Design review of a minibinder against a bacterial DUF6504 domain-containing protein

Target sequence: MTRLWTAGQEIRVQRDAHGKLLKFTWQGRTHPIQKVRQRWQVDADWWSEEGRVFREYFAVTTTDGLLCVLYFDFLDEQWYIAKCYD

Starting binder sequence: SEEEEIRELIKNLLELTEELLYKLREEGMSDEEVKNIFMQELDKLKKEYANSAKAGKLLKNIERIIENAMSSDDDGFELVLEHIRDLLQERLQ

A model of the two together, with the target as the first chain:
């Protein structure tokens, strides 16, 4: 089980000029994003011993057939992948 | 103690979340119905735990997750519930 609170893997995400997610690169492979199915935010300070967690999550489908949960961490300004189905 | 009280609240929230996941996946309940039930139960818990600032903060954090998901173009609310379940499970460990 991937720990959603602390240990996502860092990824690179490319966006267009309007902020639309275009693709992400994970472990040397690039996955074009087909659709953002769901997005939600976590702004909490009791989920981690490190203090505040402030993240925006995106459940995306990719053109190569994956469903992944990505998030942007507002505190370190980095993108992560939390989970990949298939 | 307050820590024991918070732990019991988390267990109750986890049971609720897993029940709603089952209703969504297996009983065909709509995303809207599940969201409404979760919000109703959160309101009851807010009243029950009104004297605990930590409980109130936890309940508000869960509520915000649900509300932010409702303000987006919702498809796949089960993924939000899975996330809430995983967060609650992690907190119990």
């Amino acid at each position: 089980m991937t720990r959603l609170w602390t240990a996502g893997q860092e990824i690179r995400v490319q966006r267009d000029a309007h902020g639309k997610l275009l693709k992400f690169t994970w472990q040397g492979r690039t996955h074009p994003i087909q659709k953002v199915r769901q997005r939600w935010q976590v702004d909490a300070d009791w989920w981690s011993e490190e203090g505040r967690v402030f993240r925006e999550y995106f459940a995306v489908t990719t053109t190569d057939g994956l469903l992944c949960v990505l998030y942007f961490d507002f505190l370190d300004e980095q993108w992560y992948i939390a989970k990949c189905y298939d | 103690s307050e820590e024991e009280e918070i732990r019991e609240l988390i267990k109750n929230l986890l049971e609720l979340t897993e029940e709603l996941l089952y209703k969504l996946r297996e009983e065909g309940m709509s995303d809207e119905e599940v969201k409404n039930i979760f919000m109703q139960e959160l309101d009851k818990l807010k009243k029950e735990y009104a004297n605990s600032a930590k409980a109130g903060k936890l309940l508000k954090n869960i509520e915000r997750i649900i509300e932010n998901a409702m303000s987006s173009d919702d498809d796949g609310f089960e993924l939000v519930l899975e996330h809430i379940r995983d967060l609650l499970q992690e907190r119990l460990q």

The structures and binding changes described here were all predicted by computation, and none was measured.

The first trial changed the binder's Ile65 to Lys in helix 3, where the isoleucine rested against the target's Val42. Relative to the starting design, the replacement was predicted to weaken the association greatly, and it was dropped. The variant could not be placed reliably on the target. A charged side chain was probably a poor partner for the nonpolar valine.

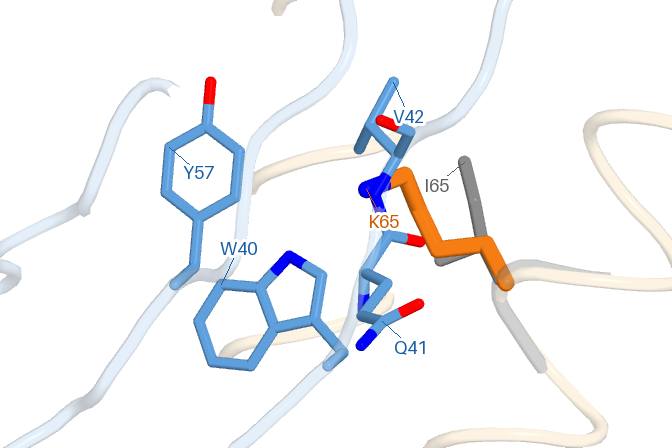
Ile65 to Lys, laid onto the earlier pose by target Trp40, Gln41, Val42 and Tyr57, with the old side chain gray, the new one orange and target residues blue. Only one of the repeated predictions is pictured each time, with dashes for its possible hydrogen bonds; a bond that most other predictions lack is treated as absent in the text.

The second trial changed Leu88 to Trp in helix 4, where the leucine only grazed the target's Trp47. The variant was predicted to bind about as tightly as the starting design and was not kept. The larger ring did settle against target Trp47, but the added contact apparently brought no net benefit.

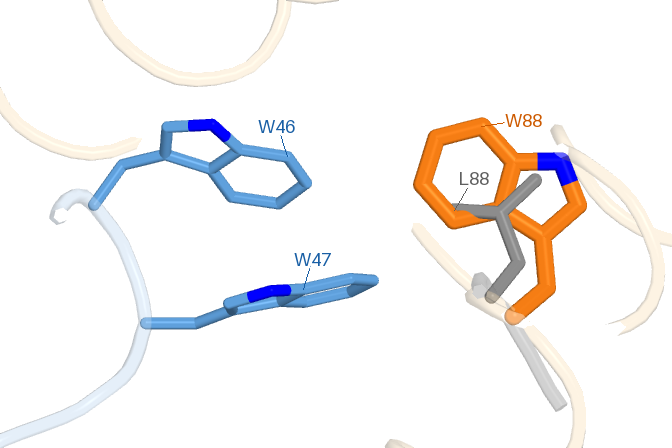
Leu88 to Trp beside target Trp46 and Trp47.

The third trial paired Leu87 to Ile with Glu90 to Ala, both in helix 4. The leucine lay against target Trp5 and Trp47, while the glutamate brushed target Arg3, Leu4 and Thr6. With both applied, predicted binding was enhanced, and the variant became the best design so far. Ile87 met target Trp5 and Trp46, and Ala90 sat against target Leu4. The binder's Lys57 and Arg64 gained hydrogen bonds to the target backbone at Asp45 and Asp43, respectively, and its Leu79 reached target Trp40. The helix may have seated better on this nonpolar surface, though neither replacement could be credited alone.

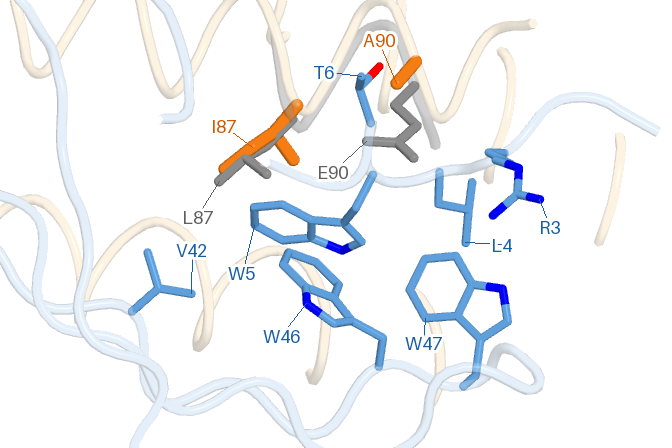
Leu87 to Ile and Glu90 to Ala near target Leu4, Trp5, Trp46 and Trp47.

The fourth trial combined Ile65 to Met, at the contact with target Val42, and Asp86 to Gln in helix 4, where the aspartate formed a salt bridge with target Lys83. Relative to the best design so far, the pair greatly weakened the modelled association and was discarded. No dependable pose emerged. Either the more flexible methionine or the lost negative charge could have been responsible.

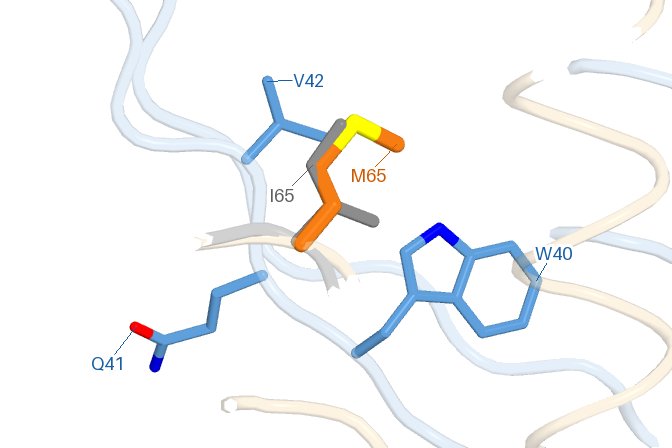
Ile65 to Met, laid onto the earlier pose by target Trp40, Gln41 and Val42.

The fifth trial changed the binder's His83 to Asn in helix 4, where the histidine ring leaned on target Trp40 and Tyr57. This variant was predicted to bind less tightly and was set aside. Asparagine still touched both aromatics and even formed hydrogen bonds with them, but the binder's Leu79 lost target Trp40, and its Lys57 and Phe77 lost hydrogen bonds. A ring probably filled this aromatic site better than a small amide.

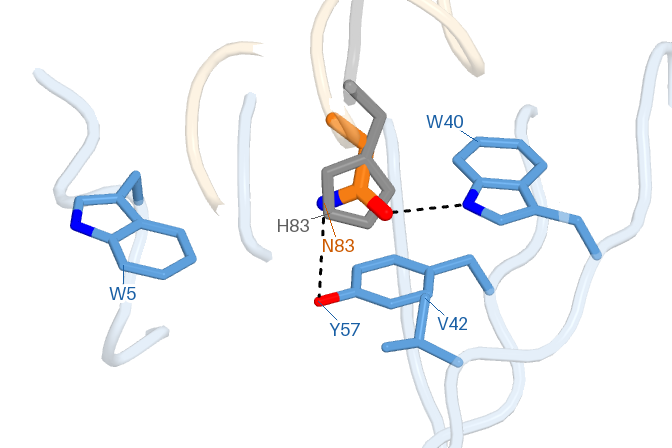
His83 to Asn among target Trp5, Trp40, Val42 and Tyr57.

The sixth trial changed Met70 to Glu in the loop before helix 4. The methionine lay against target Arg39, and its backbone was hydrogen bonded to target Gln38 and the Arg39 backbone. With glutamate in place, predicted binding was reduced, so methionine stayed. The local contacts survived and did not explain the decline, although farther away the binder's Asp86 lost its salt bridge to target Lys83.

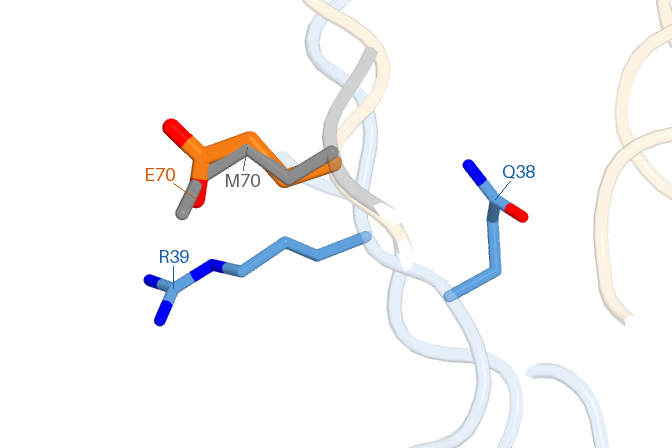
Met70 to Glu beside target Gln38 and Arg39.

The seventh trial joined Met70 to His, at that same contact with target Gln38 and Arg39, with Arg91 to Glu in helix 4. The arginine lay against target Leu4, Trp46 and Trp47. Together the replacements weakened the computed association, and they were not adopted. The pose was too uncertain to show whether the ring in the loop or the reversed charge was at fault.

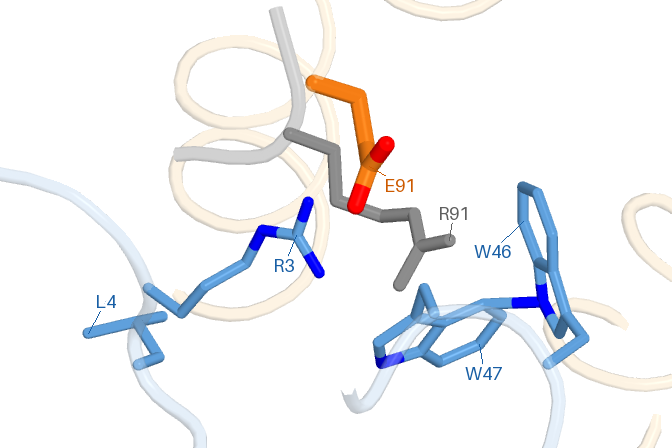
Arg91 to Glu near target Arg3, Leu4, Trp46 and Trp47.

The eighth trial changed the loop residue Asp73 to Glu. The aspartate made salt bridges with target Lys35 and Arg37. The variant was expected to bind about as tightly as the best design so far, which stayed in place. Glutamate lost those bridges and only skimmed target Val36, Arg37 and Gln38, while the binder's Arg91 gained a bridge to target Glu50. Either that compensated or the original pairing contributed little.

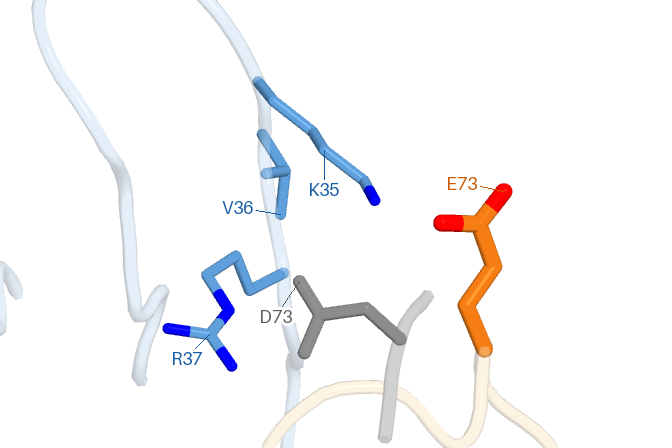
Asp73 to Glu by target Lys35, Val36 and Arg37, with the old binder laid onto the new pose.

The ninth trial changed Asp86 to Val, at the salt bridge with target Lys83. With this replacement, predicted binding was sharply reduced, and the aspartate was retained. No trustworthy pose was found. Valine and the earlier glutamine both lacked a carboxylate, suggesting that this position favored an acidic side chain.

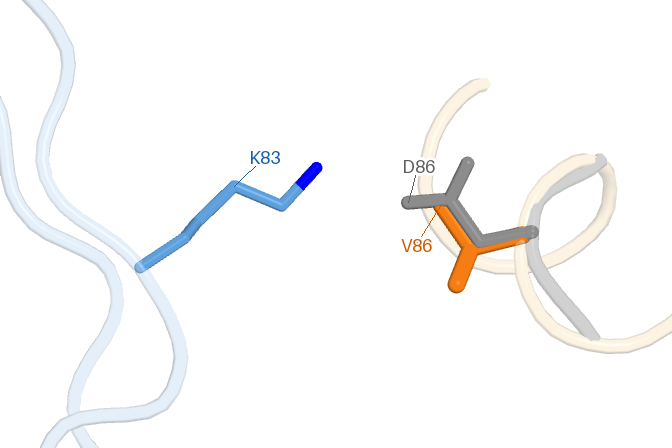
Asp86 to Val, laid onto the earlier pose near target Lys83.

The tenth trial changed Ile6 to Arg in helix 1, where the isoleucine touched target Trp47. The replacement was predicted to strengthen the association and joined Ile87 and Ala90 in the best design so far. Arginine kept the contact, perhaps helped by the attraction between a cation and an aromatic ring. Small shifts elsewhere may also have mattered: the binder's Asp73 settled against target Lys35 and its Asp86 against target Leu4, while its Phe77 lost a backbone hydrogen bond to target Gln38.

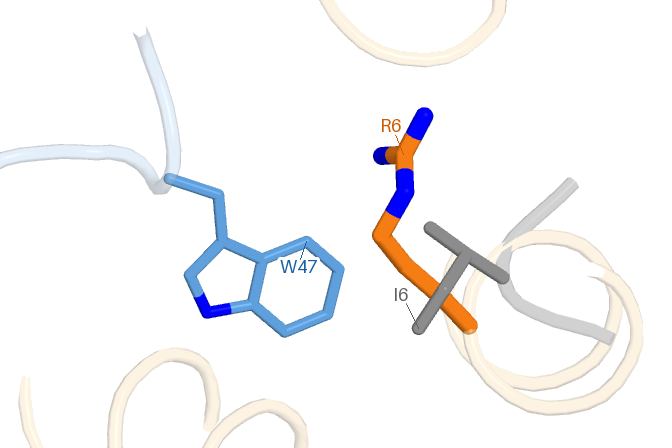
Ile6 to Arg beside target Trp47.

The eleventh trial changed Ala69 to Trp at the start of the loop, where the alanine made only glancing contact with target Gln38, Arg39 and Trp40. The variant was predicted to bind far less tightly and was dropped. It had no reliable pose, plausibly because so bulky a ring could not fit where the loop ran close to the target strand.

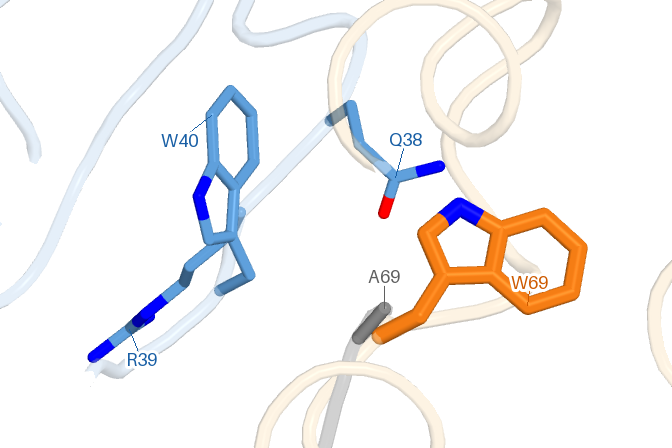
Ala69 to Trp, laid onto the earlier pose by target Gln38, Arg39 and Trp40.

The twelfth trial combined Ile65 to Ser with Asp86 to Gly. The isoleucine now lay against target Trp40 and Val42, and the aspartate touched target Leu4 and paired with target Lys83. With both applied, computed binding fell steeply, and neither was kept. The pose was again uncertain. Each position had already proved sensitive alone, so lost nonpolar packing and lost charge could both have contributed, as could glycine's tendency to loosen a helix.

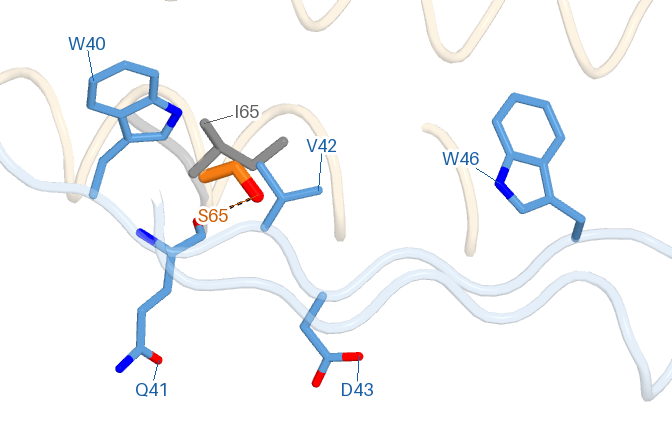
Ile65 to Ser near target Trp40, Gln41, Val42, Asp43 and Trp46.

The thirteenth trial changed Asn68 to Ser at the end of helix 3, where the asparagine scarcely reached target Arg39 and Trp40. Relative to the best design so far, the replacement greatly strengthened the predicted association, and it was carried forward. Serine nestled against target Trp40 and Gln41 and formed a hydrogen bond to the Gln41 backbone, although the binder's Asp86 left target Leu4. The shorter side chain probably allowed a closer, polar fit to the strand.

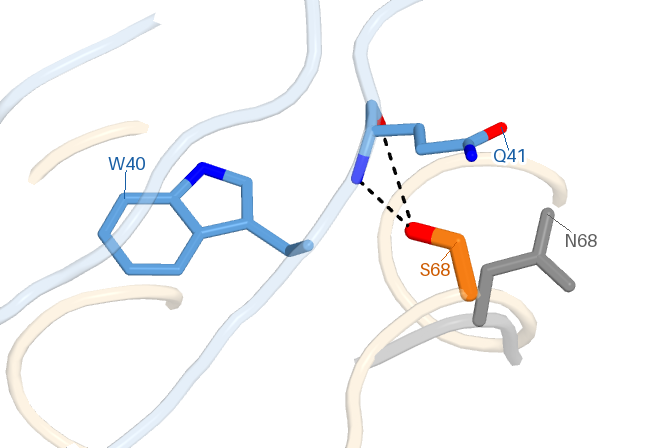
Asn68 to Ser beside target Trp40 and Gln41.

The fourteenth trial changed Met70 to Ser, where the methionine still lay on target Arg39 and made backbone hydrogen bonds to target Gln38 and Arg39. The variant was predicted to bind about as tightly and was not adopted. Serine gave up the packing but kept those hydrogen bonds, while a few contacts with target Trp5 and Trp40 lapsed elsewhere. The backbone seemed to do most of the work here, though the glutamate result showed that not every side chain was tolerated.

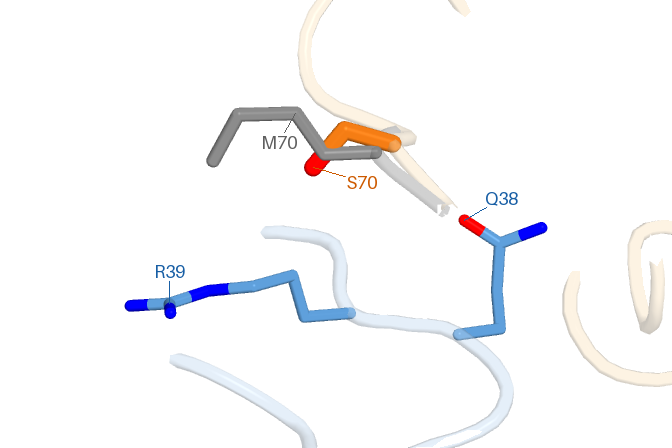
Met70 to Ser beside target Gln38 and Arg39.

The fifteenth trial changed the loop residue Asp75 to Tyr. The aspartate formed salt bridges with target Lys35 and Arg37. With tyrosine there, modelled binding was greatly reduced, so aspartate stayed. The ring lay across target Val36, Arg37 and Gln38, but the salt bridges vanished, as did hydrogen bonds from the binder's Met70 to target Gln38 and from its Ser71 to the target's Arg37 backbone. The acid probably anchored the loop on this basic patch.

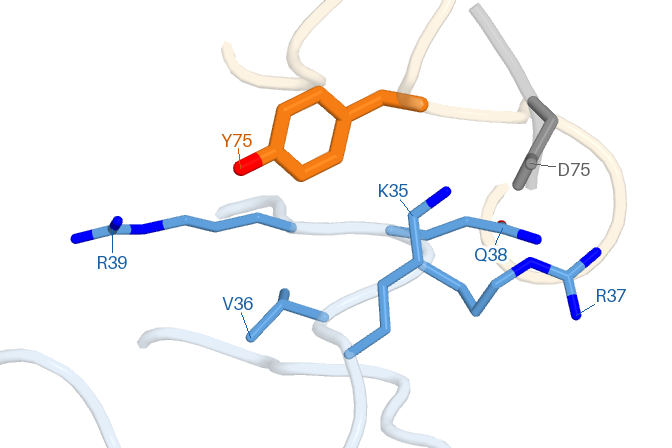
Asp75 to Tyr along target residues Lys35 to Arg39.

The sixteenth trial made Arg91 to Glu alone, with the arginine lying against target Trp46 and Trp47. The replacement left the predicted association essentially unaltered and was not kept. Glutamate retained only target Trp47, and gains and losses elsewhere seemed to cancel. This pointed toward His70 as the problem in the seventh trial, though the binder had changed since then.

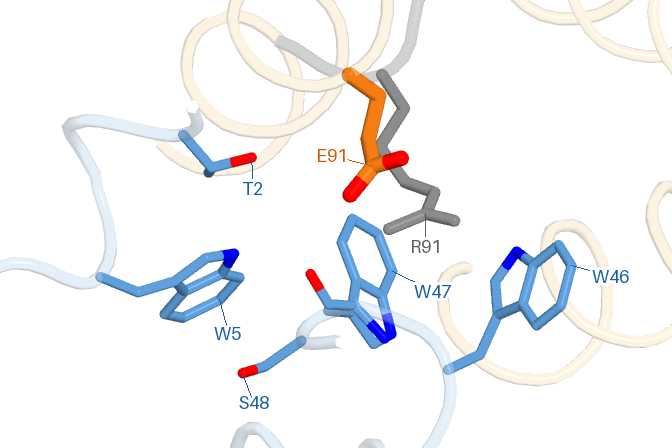
Arg91 to Glu near target Trp5, Trp46, Trp47 and Ser48.

The best design overall came from the thirteenth trial and carried Ile6 to Arg, Asn68 to Ser, Leu87 to Ile and Glu90 to Ala. It had a confidently modelled interface and was predicted to bind far better than the starting design.

Final binder sequence: SEEEERRELIKNLLELTEELLYKLREEGMSDEEVKNIFMQELDKLKKEYANSAKAGKLLKNIERIIESAMSSDDDGFELVLEHIRDILQARLQ

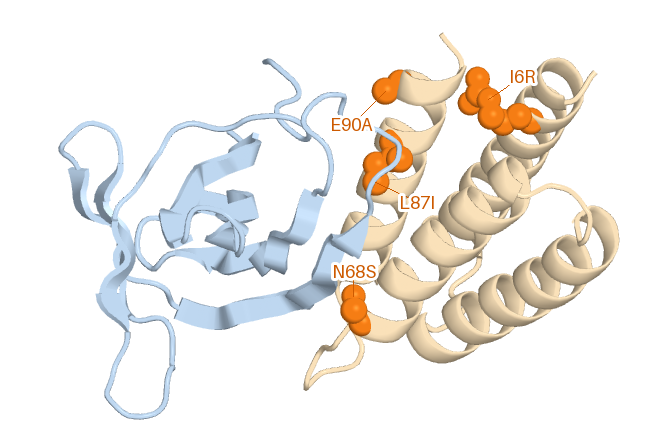
The final complex, with the target pale blue, the binder pale orange and the side chains that differ from the start as orange spheres.

The predictions favored a binder that followed the target's strand from Arg37 to Val42 closely and covered its exposed tryptophans. On the binder, that meant isoleucine at 65 against target Val42, a small serine at 68 bonded to the target's Gln41 backbone, and a loop backbone at 70 paired with target Gln38 and Arg39. They also favored histidine at 83 among target Trp5, Trp40 and Tyr57, aspartate at 75 for target Lys35 and Arg37, and aspartate at 86, which ended up bonded to target Trp5 rather than target Lys83. Ile87 and Ala90 were favored as a pair, and so was Arg6, although it was not among the final interface contacts.

The predictions argued against lysine at binder position 65, bulk at 69, glutamate at 70, a small amide at 83, and trading the acid at 75 or 86 for a hydrophobic side chain. Binder positions 73, 88 and 91 tolerated the single replacements tried but gained nothing from them.